The target is a bacterial IrrE N-terminal-like domain-containing protein.

Target sequence: MNRKAYYRDMQALALEMRKRHGLTRADISIKQMWKVYRAEGIERIDFWPNLKHIRAAYFNDECGVSVMLARGLPDEPTIFSMAHELKHHLVDKDLMVTLCGPADPPPITDDRSAIEIGAEVFAAEFIYPEADFVWDFEKVGGPCNPRALVRLKEATSTTLSYQAMVKRSLRLGLLHYTDEFRFAVVHWGLLEKRLFGRRLSDARRQQRLAK

Starting minibinder: DDDREYNGGLPPELARGDTGVPPLTPAQKDESAELLLRLSRALDRAGDDEDDPEVQAVKAEMAAFWARVDEEAR

Predicted starting complex, target first:
Amino acid sequence: MNRKAYYRDMQALALEMRKRHGLTRADISIKQMWKVYRAEGIERIDFWPNLKHIRAAYFNDECGVSVMLARGLPDEPTIFSMAHELKHHLVDKDLMVTLCGPADPPPITDDRSAIEIGAEVFAAEFIYPEADFVWDFEKVGGPCNPRALVRLKEATSTTLSYQAMVKRSLRLGLLHYTDEFRFAVVHWGLLEKRLFGRRLSDARRQQRLAK
Amino acid sequence: DDDREYNGGLPPELARGDTGVPPLTPAQKDESAELLLRLSRALDRAGDDEDDPEVQAVKAEMAAFWARVDEEAR
């Protein structure tokens, strides 16, 4: 497998899926993910007790297509997990054998890590397109430090997590991992309150409760 | 490494949600919060000038904090 080309194909697929479903913003909600799921033929979603080592699974078996999600996750990990399993639904159906019949999932191949990284690449692009991220990052301006990502989240209301945005920013050379980021990892909420007088996650929580 | 590139340039263990930050004691967490606030205030006064002497002094204290935390975690 040419891994670099595969990851680019996953980004292109994510953009195609955004167009298909009329998604134009980076604030993808669980409700929007459910609409995409239904339209793409993912008929069932099950929430399972806290699973320490997995967050989601995709099943394609004789009983149909389903997705299992870990119960009790915050919205951002839930949205990311749903986008991750959407990728498996789109291009990995035959790799996922499920529990409606006998069987564990198919044996892990040498390319399993690439397939899972591809799902992460798809999910990040689906939630927040990289080109839009770069444009928005330049537009909010300011120093290349953790505060830039807080400004970006406030400006876009993105549901892509800070961790995903850090990973993307490092890959693109927009930021460098420093001791300052080690502080930010522990204190994203403190930075939000300092810069904008409120938790940005609190705003999303209020939004979720109102629905 | 193509995989590392798409995982944000972090080692695989960090990319999977391990931030490379050891568990902090309550006292260490309080100190880290105070340092972060001091940095934020210094940047506000400096107009986000990363080269400002006050900003650099706080960054030096932050580096020293992590050196102590990393030593204690060993």

All structures and binding changes here come from a model's prediction of each variant's interface, and none was measured.

## Mutant 1: E5M and R41L

With E5M and R41L, predicted binding was essentially unchanged. The binder's loop residue E5 had formed a salt bridge with target K4 and rested against target R171. Methionine gave up the bridge but stayed on R171 and added a backbone hydrogen bond to it, perhaps an even trade. Binder position 41, in helix 2, only grazed target R194 with either side chain. The starting design remained the template, the best design so far and the base for the next mutant.

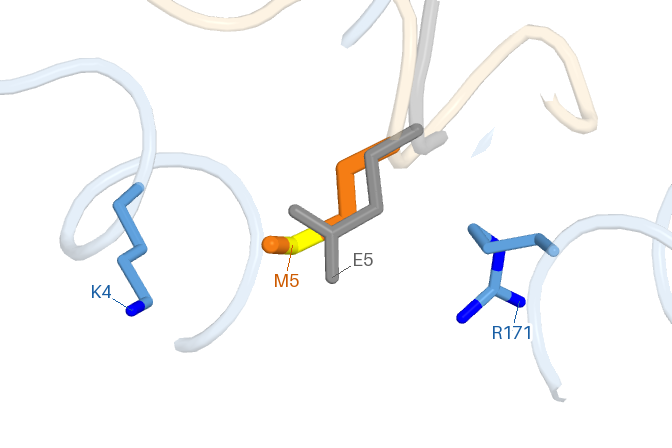
E5M beside target K4 and R171, with the old side chain in gray, the new one in orange and target residues in blue. These views use one predicted model apiece and draw its polar contacts as dashes; the text goes by what most predictions agree on, which may be fewer bonds.

## Mutant 2: S40D

The S40D mutant was predicted to bind worse. In helix 2, the binder's S40 had hydrogen-bonded to target R194. Aspartate might seem a natural partner for arginine, but the model could not place this mutant with confidence. Binder D44 already paired with R194, so another negative charge may have been hard to accommodate.

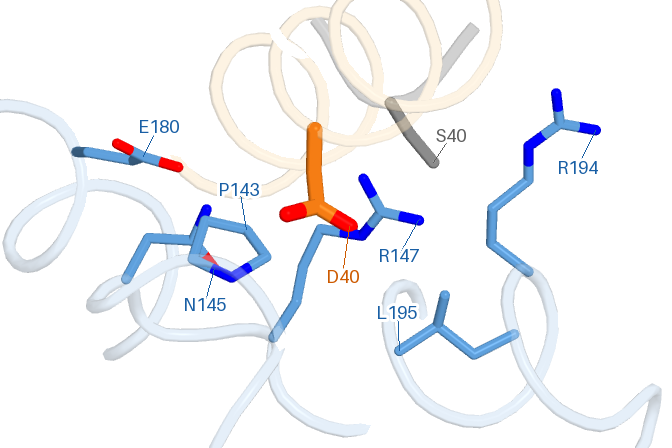
S40D laid onto the template's pose, among target P143, N145, R147, E180, R194 and L195.

## Mutant 3: L24S and L37N

Together, L24S and L37N reduced predicted binding. The binder's loop residue L24 had only brushed target V186, whereas L37 in helix 2 had packed against target L190 and R194. The mutant had no reliable pose. Putting polar asparagine on that greasy patch is the likelier cause, though neither change was tried alone.

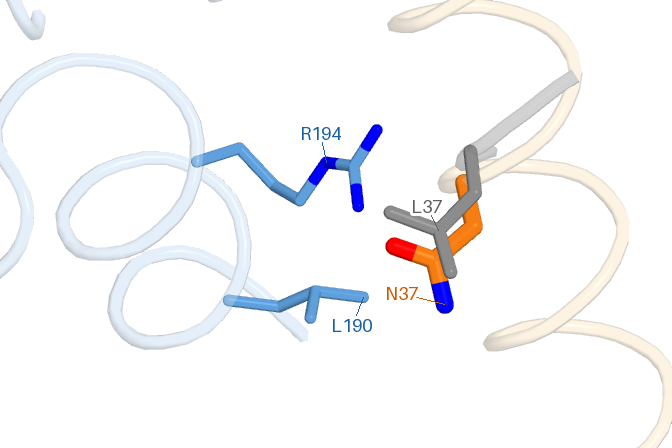
L37N next to target L190 and R194.

## Mutant 4: W66Y

W66Y came out behind in the prediction. The binder's tryptophan, in helix 3, had lain against target D179, R182 and F183 and hydrogen-bonded to the backbone of D179. The mutant's placement was uncertain, so one can only suggest that tyrosine's rigid ring and polar tip fitted this site poorly.

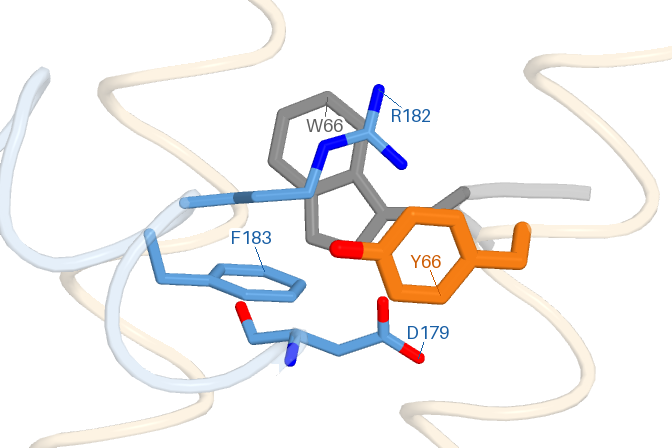
W66Y laid onto the template's pose, with target D179, R182 and F183.

## Mutant 5: L37I and K59L

The combination of L37I and K59L was predicted to bind far worse. K59L removed a salt bridge from the binder's helix 3 to target E180. L37I put a beta-branched side chain, less comfortable in a helix, where leucine had met target L190 and R194. Either could explain why no dependable pose emerged.

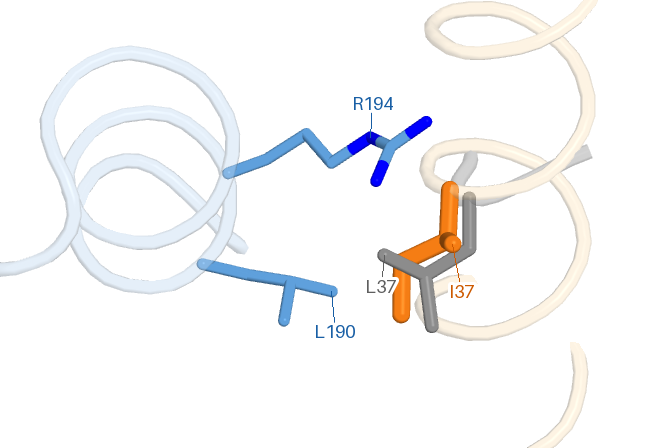
L37I laid onto the template's pose, near target L190 and R194.

## Mutant 6: N7Y and K29Y

Predicted binding improved greatly with N7Y and K29Y. The binder's loop residue N7 had scarcely reached target I117, but tyrosine there hydrogen-bonded to target E120 and packed against K167 and R171. Tyrosine suits such a site, since its ring can lie along long basic side chains while its hydroxyl meets an acid.

In helix 2, binder Y29 kept the lysine's contact with target V186 and extended to H187. Binder Y6 also gained a hydrogen bond to target R171, and binder E5 a salt bridge with target R3. The gain could not be divided between the two changes, and both entered the template.

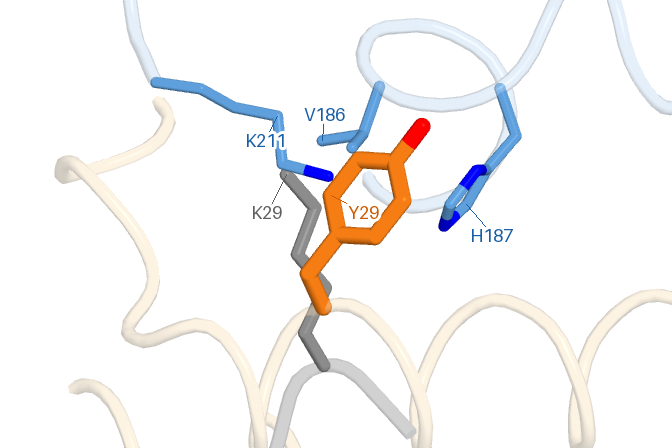
K29Y with target V186, H187 and K211.

## Mutant 7: Y6W and Y7L

Making Y6W and Y7L together was computed to be unfavorable. Binder W6 kept much of the old packing and reached target Q11, but lost the hydrogen bond to target R171. Binder L7 moved to target I108 and I117, abandoning E120, K167 and R171. The backbone hydrogen bond from binder A15 to target K167 also disappeared, suggesting a looser loop.

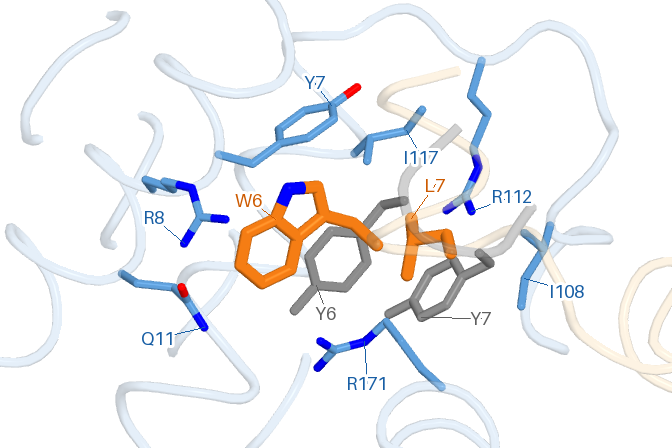
Y6W and Y7L among target Y7, R8, Q11, I108, R112, I117 and R171.

## Mutant 8: L36E

L36E sharply reduced predicted binding. The binder's L36 had nestled against target F183, H187 and L191 from the middle of helix 2. Glutamate would bury a charge on this largely nonpolar surface, which probably explains why the model found no convincing pose.

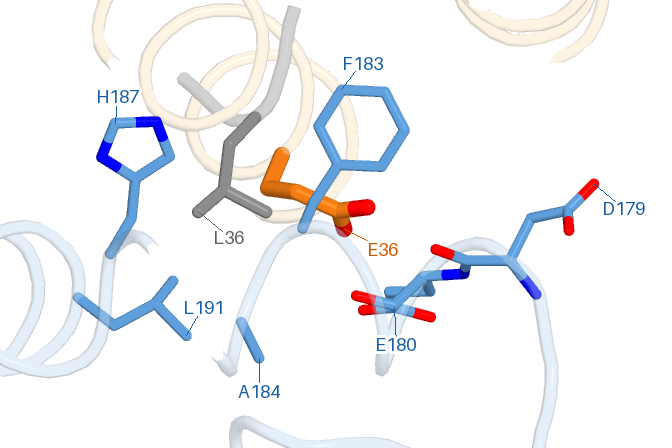
L36E laid onto the template's pose, amid target D179, E180, F183, A184, H187 and L191.

## Mutant 9: L10A and G17S

The mutant carrying L10A and G17S fell far behind in the prediction. The binder's loop residue L10 had packed against target K167, L170 and R171, while G17 lay lightly against target A103, Q163 and K167. The binder shifted, and neither new residue held a steady contact. Alanine may have been too short to anchor the loop, though replacing a flexible glycine could also have mattered.

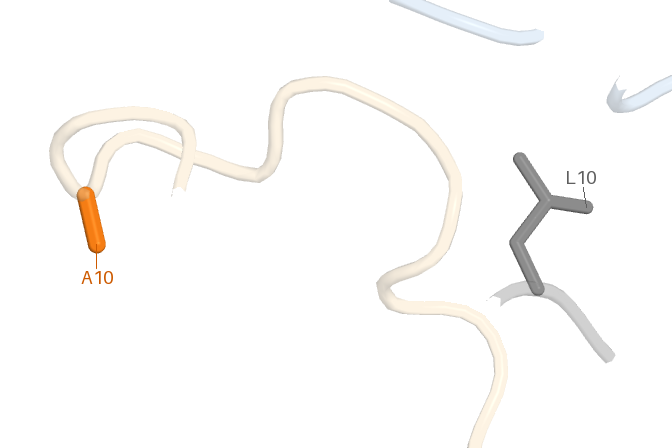
L10A, with the old binder laid onto the new pose and no target residue close enough to draw.

## Mutant 10: Y6W

On its own, Y6W left predicted binding about the same. Tryptophan kept the packing against target Y7, I117, V121 and R171, and added Q11 while losing the hydrogen bond to R171. The template stayed as it was. This points to Y7L as the source of the loss in mutant 7.

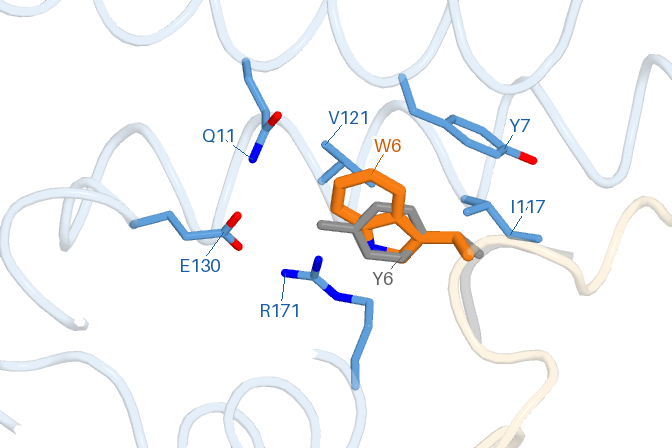
Y6W with target Y7, Q11, I117, V121, E130 and R171.

## Mutant 11: G17D

With G17D, the binder was predicted to bind worse. Aspartate made only glancing contact with target R55 and Q163, and no salt bridge. Farther along the loop, binder Y6 lost target I117 and binder Y7 lost target R171. Glycine may allow a loop shape that aspartate disturbs.

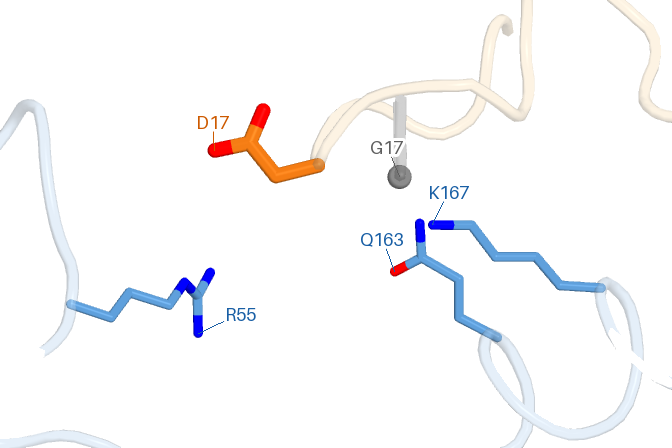
G17D near target R55, Q163 and K167.

## Mutant 12: L10K and L39A

L10K with L39A was computed to be strongly unfavorable. Lysine brought a positive charge to where the binder's leucine had sat against target K167, L170 and R171, inviting repulsion. Alanine in helix 2 removed the side chain that had reached target E180. The pose shifted and neither residue kept a stable contact. The result echoed mutant 9, although L10 was again not changed alone.

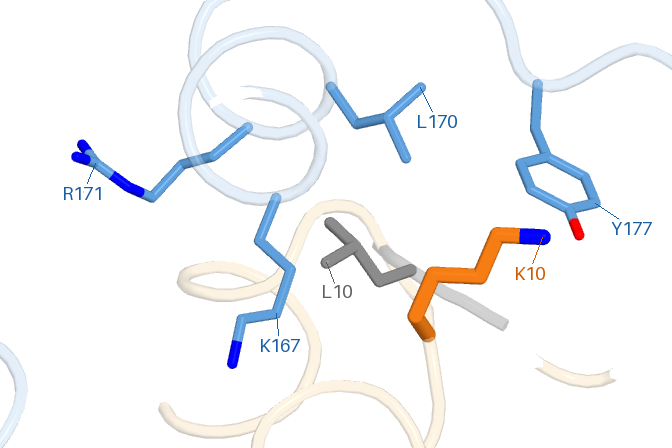
L10K with target K167, L170, R171 and Y177.

## Mutant 13: M62L

Predicted binding dropped with M62L. The binder's methionine in helix 3 had spanned target E180 and F183, whereas leucine touched only F183. The shorter, branched side chain apparently lacked the reach.

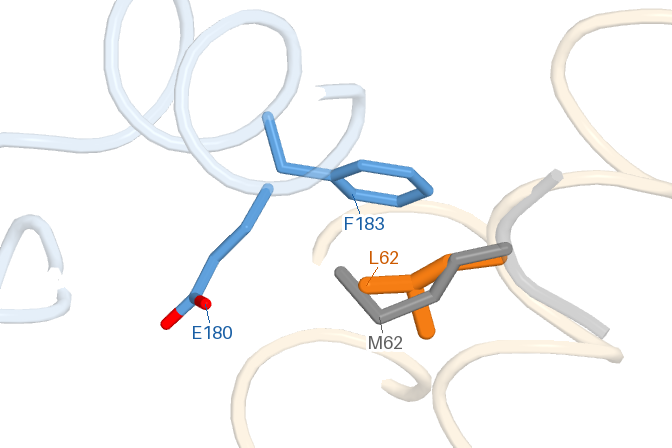
M62L beside target E180 and F183.

## Mutant 14: S32L and S40R

S32L and S40R together were predicted to bind much worse. Binder S32, in helix 2, had packed against target F183 and hydrogen-bonded to H187, while S40 by now only skimmed target R147 and R194. The binder moved to a different pose, with L32 on target I54 and L99, and R40 in a salt bridge with target D61. The original site probably could not accept leucine's bulk, an arginine beside other arginines, or both.

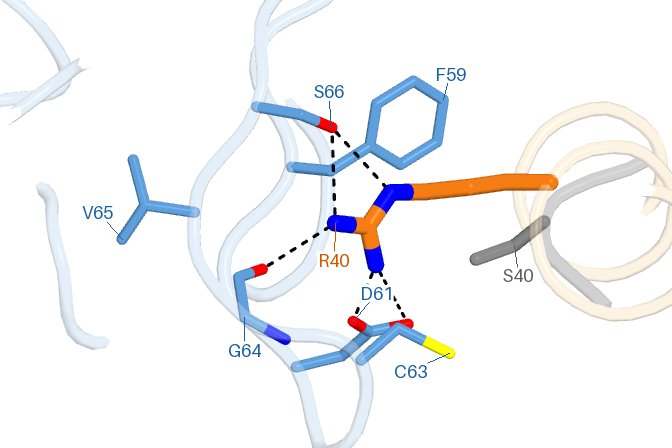
S40R, with the old binder laid onto the new pose, near target F59, D61, C63, G64, V65 and S66.

## Mutant 15: Y6W and L39Y

Paired with L39Y, Y6W came out ahead in the prediction. Binder W6 made the same contacts as in mutant 10, and Y39 packed against target E180 as leucine had. Nearby, binder S40 gained a hydrogen bond to target R147, binder K59 packed against E180, and binder E50 no longer sat close to that like charge. Since Y6W alone was neutral, L39Y probably supplied the gain, perhaps by settling its neighbors. Both changes joined the template.

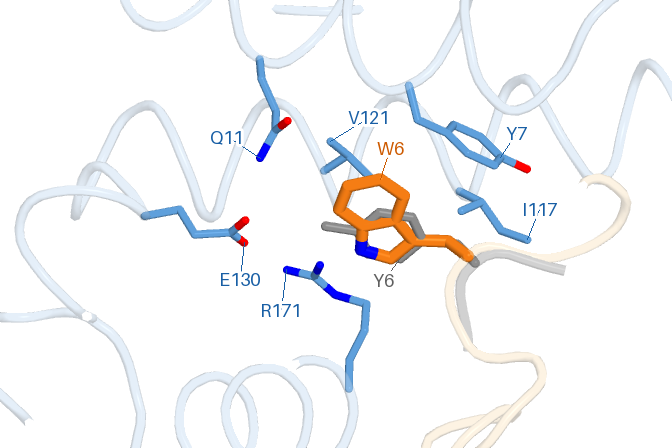
Y6W among target Y7, Q11, I117, V121, E130 and R171.

## Mutant 16: W66M

The W66M mutant was predicted to bind better. Methionine stayed against target R182 and F183 but gave up D179, including the hydrogen bond, so that bond was evidently dispensable. Binder A15 also regained the backbone hydrogen bond to target K167 that it had lost in mutant 15. A flexible, nonpolar side chain may fit here better than either ring, though the contacts do not fully explain the gain. The change was kept.

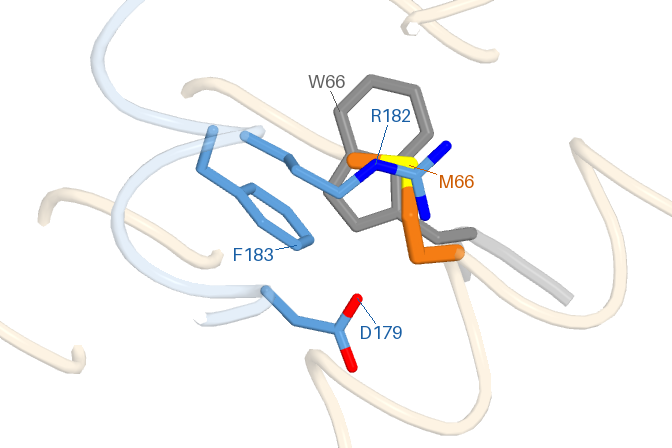
W66M next to target D179, R182 and F183.

## What the target wants

The best design was mutant 16, carrying Y6W, N7Y, K29Y, L39Y and W66M. It had a confidently modelled interface and was predicted to bind far better than the starting design.

Final sequence: DDDREWYGGLPPELARGDTGVPPLTPAQYDESAELLLRYSRALDRAGDDEDDPEVQAVKAEMAAFMARVDEEAR

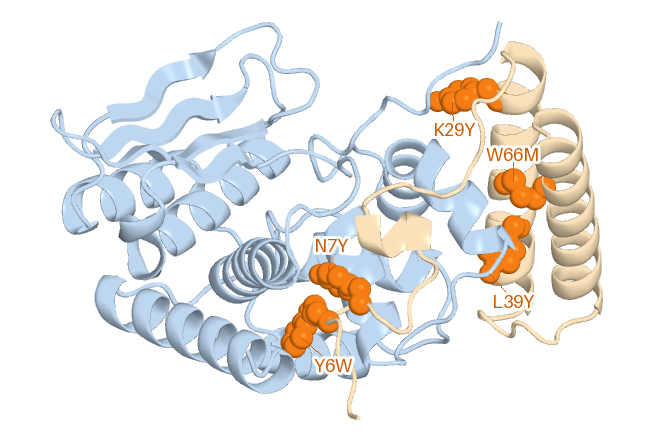
The final complex, with the target in pale blue, the binder in pale orange and side chains that differ from the start as orange spheres.

In the binder's N-terminal loop, the predictions favor an aromatic residue at position 6 and a tyrosine at 7 that reaches target E120, K167 and R171. They also favor keeping leucine at 10, against target L170, and glycine at 17.

On the binder's helices, they favor nonpolar cover for target F183, H187, L190 and L191, supplied by L36, L37 and the flexible M62 and M66. Tyrosines suit positions 29 and 39, against target V186 and E180, and small serines suit 32 and 40. Binder D44, D48 and D70 paired with target arginines in the final model, but were never varied.

The changes to avoid, by these predictions, are a charge at binder position 36, aspartate at 17 or 40, leucine at 7 or 62, and tyrosine at 66. Replacing L10, L37 or K59, or enlarging S32 and S40, also looks risky, though that evidence comes only from paired changes.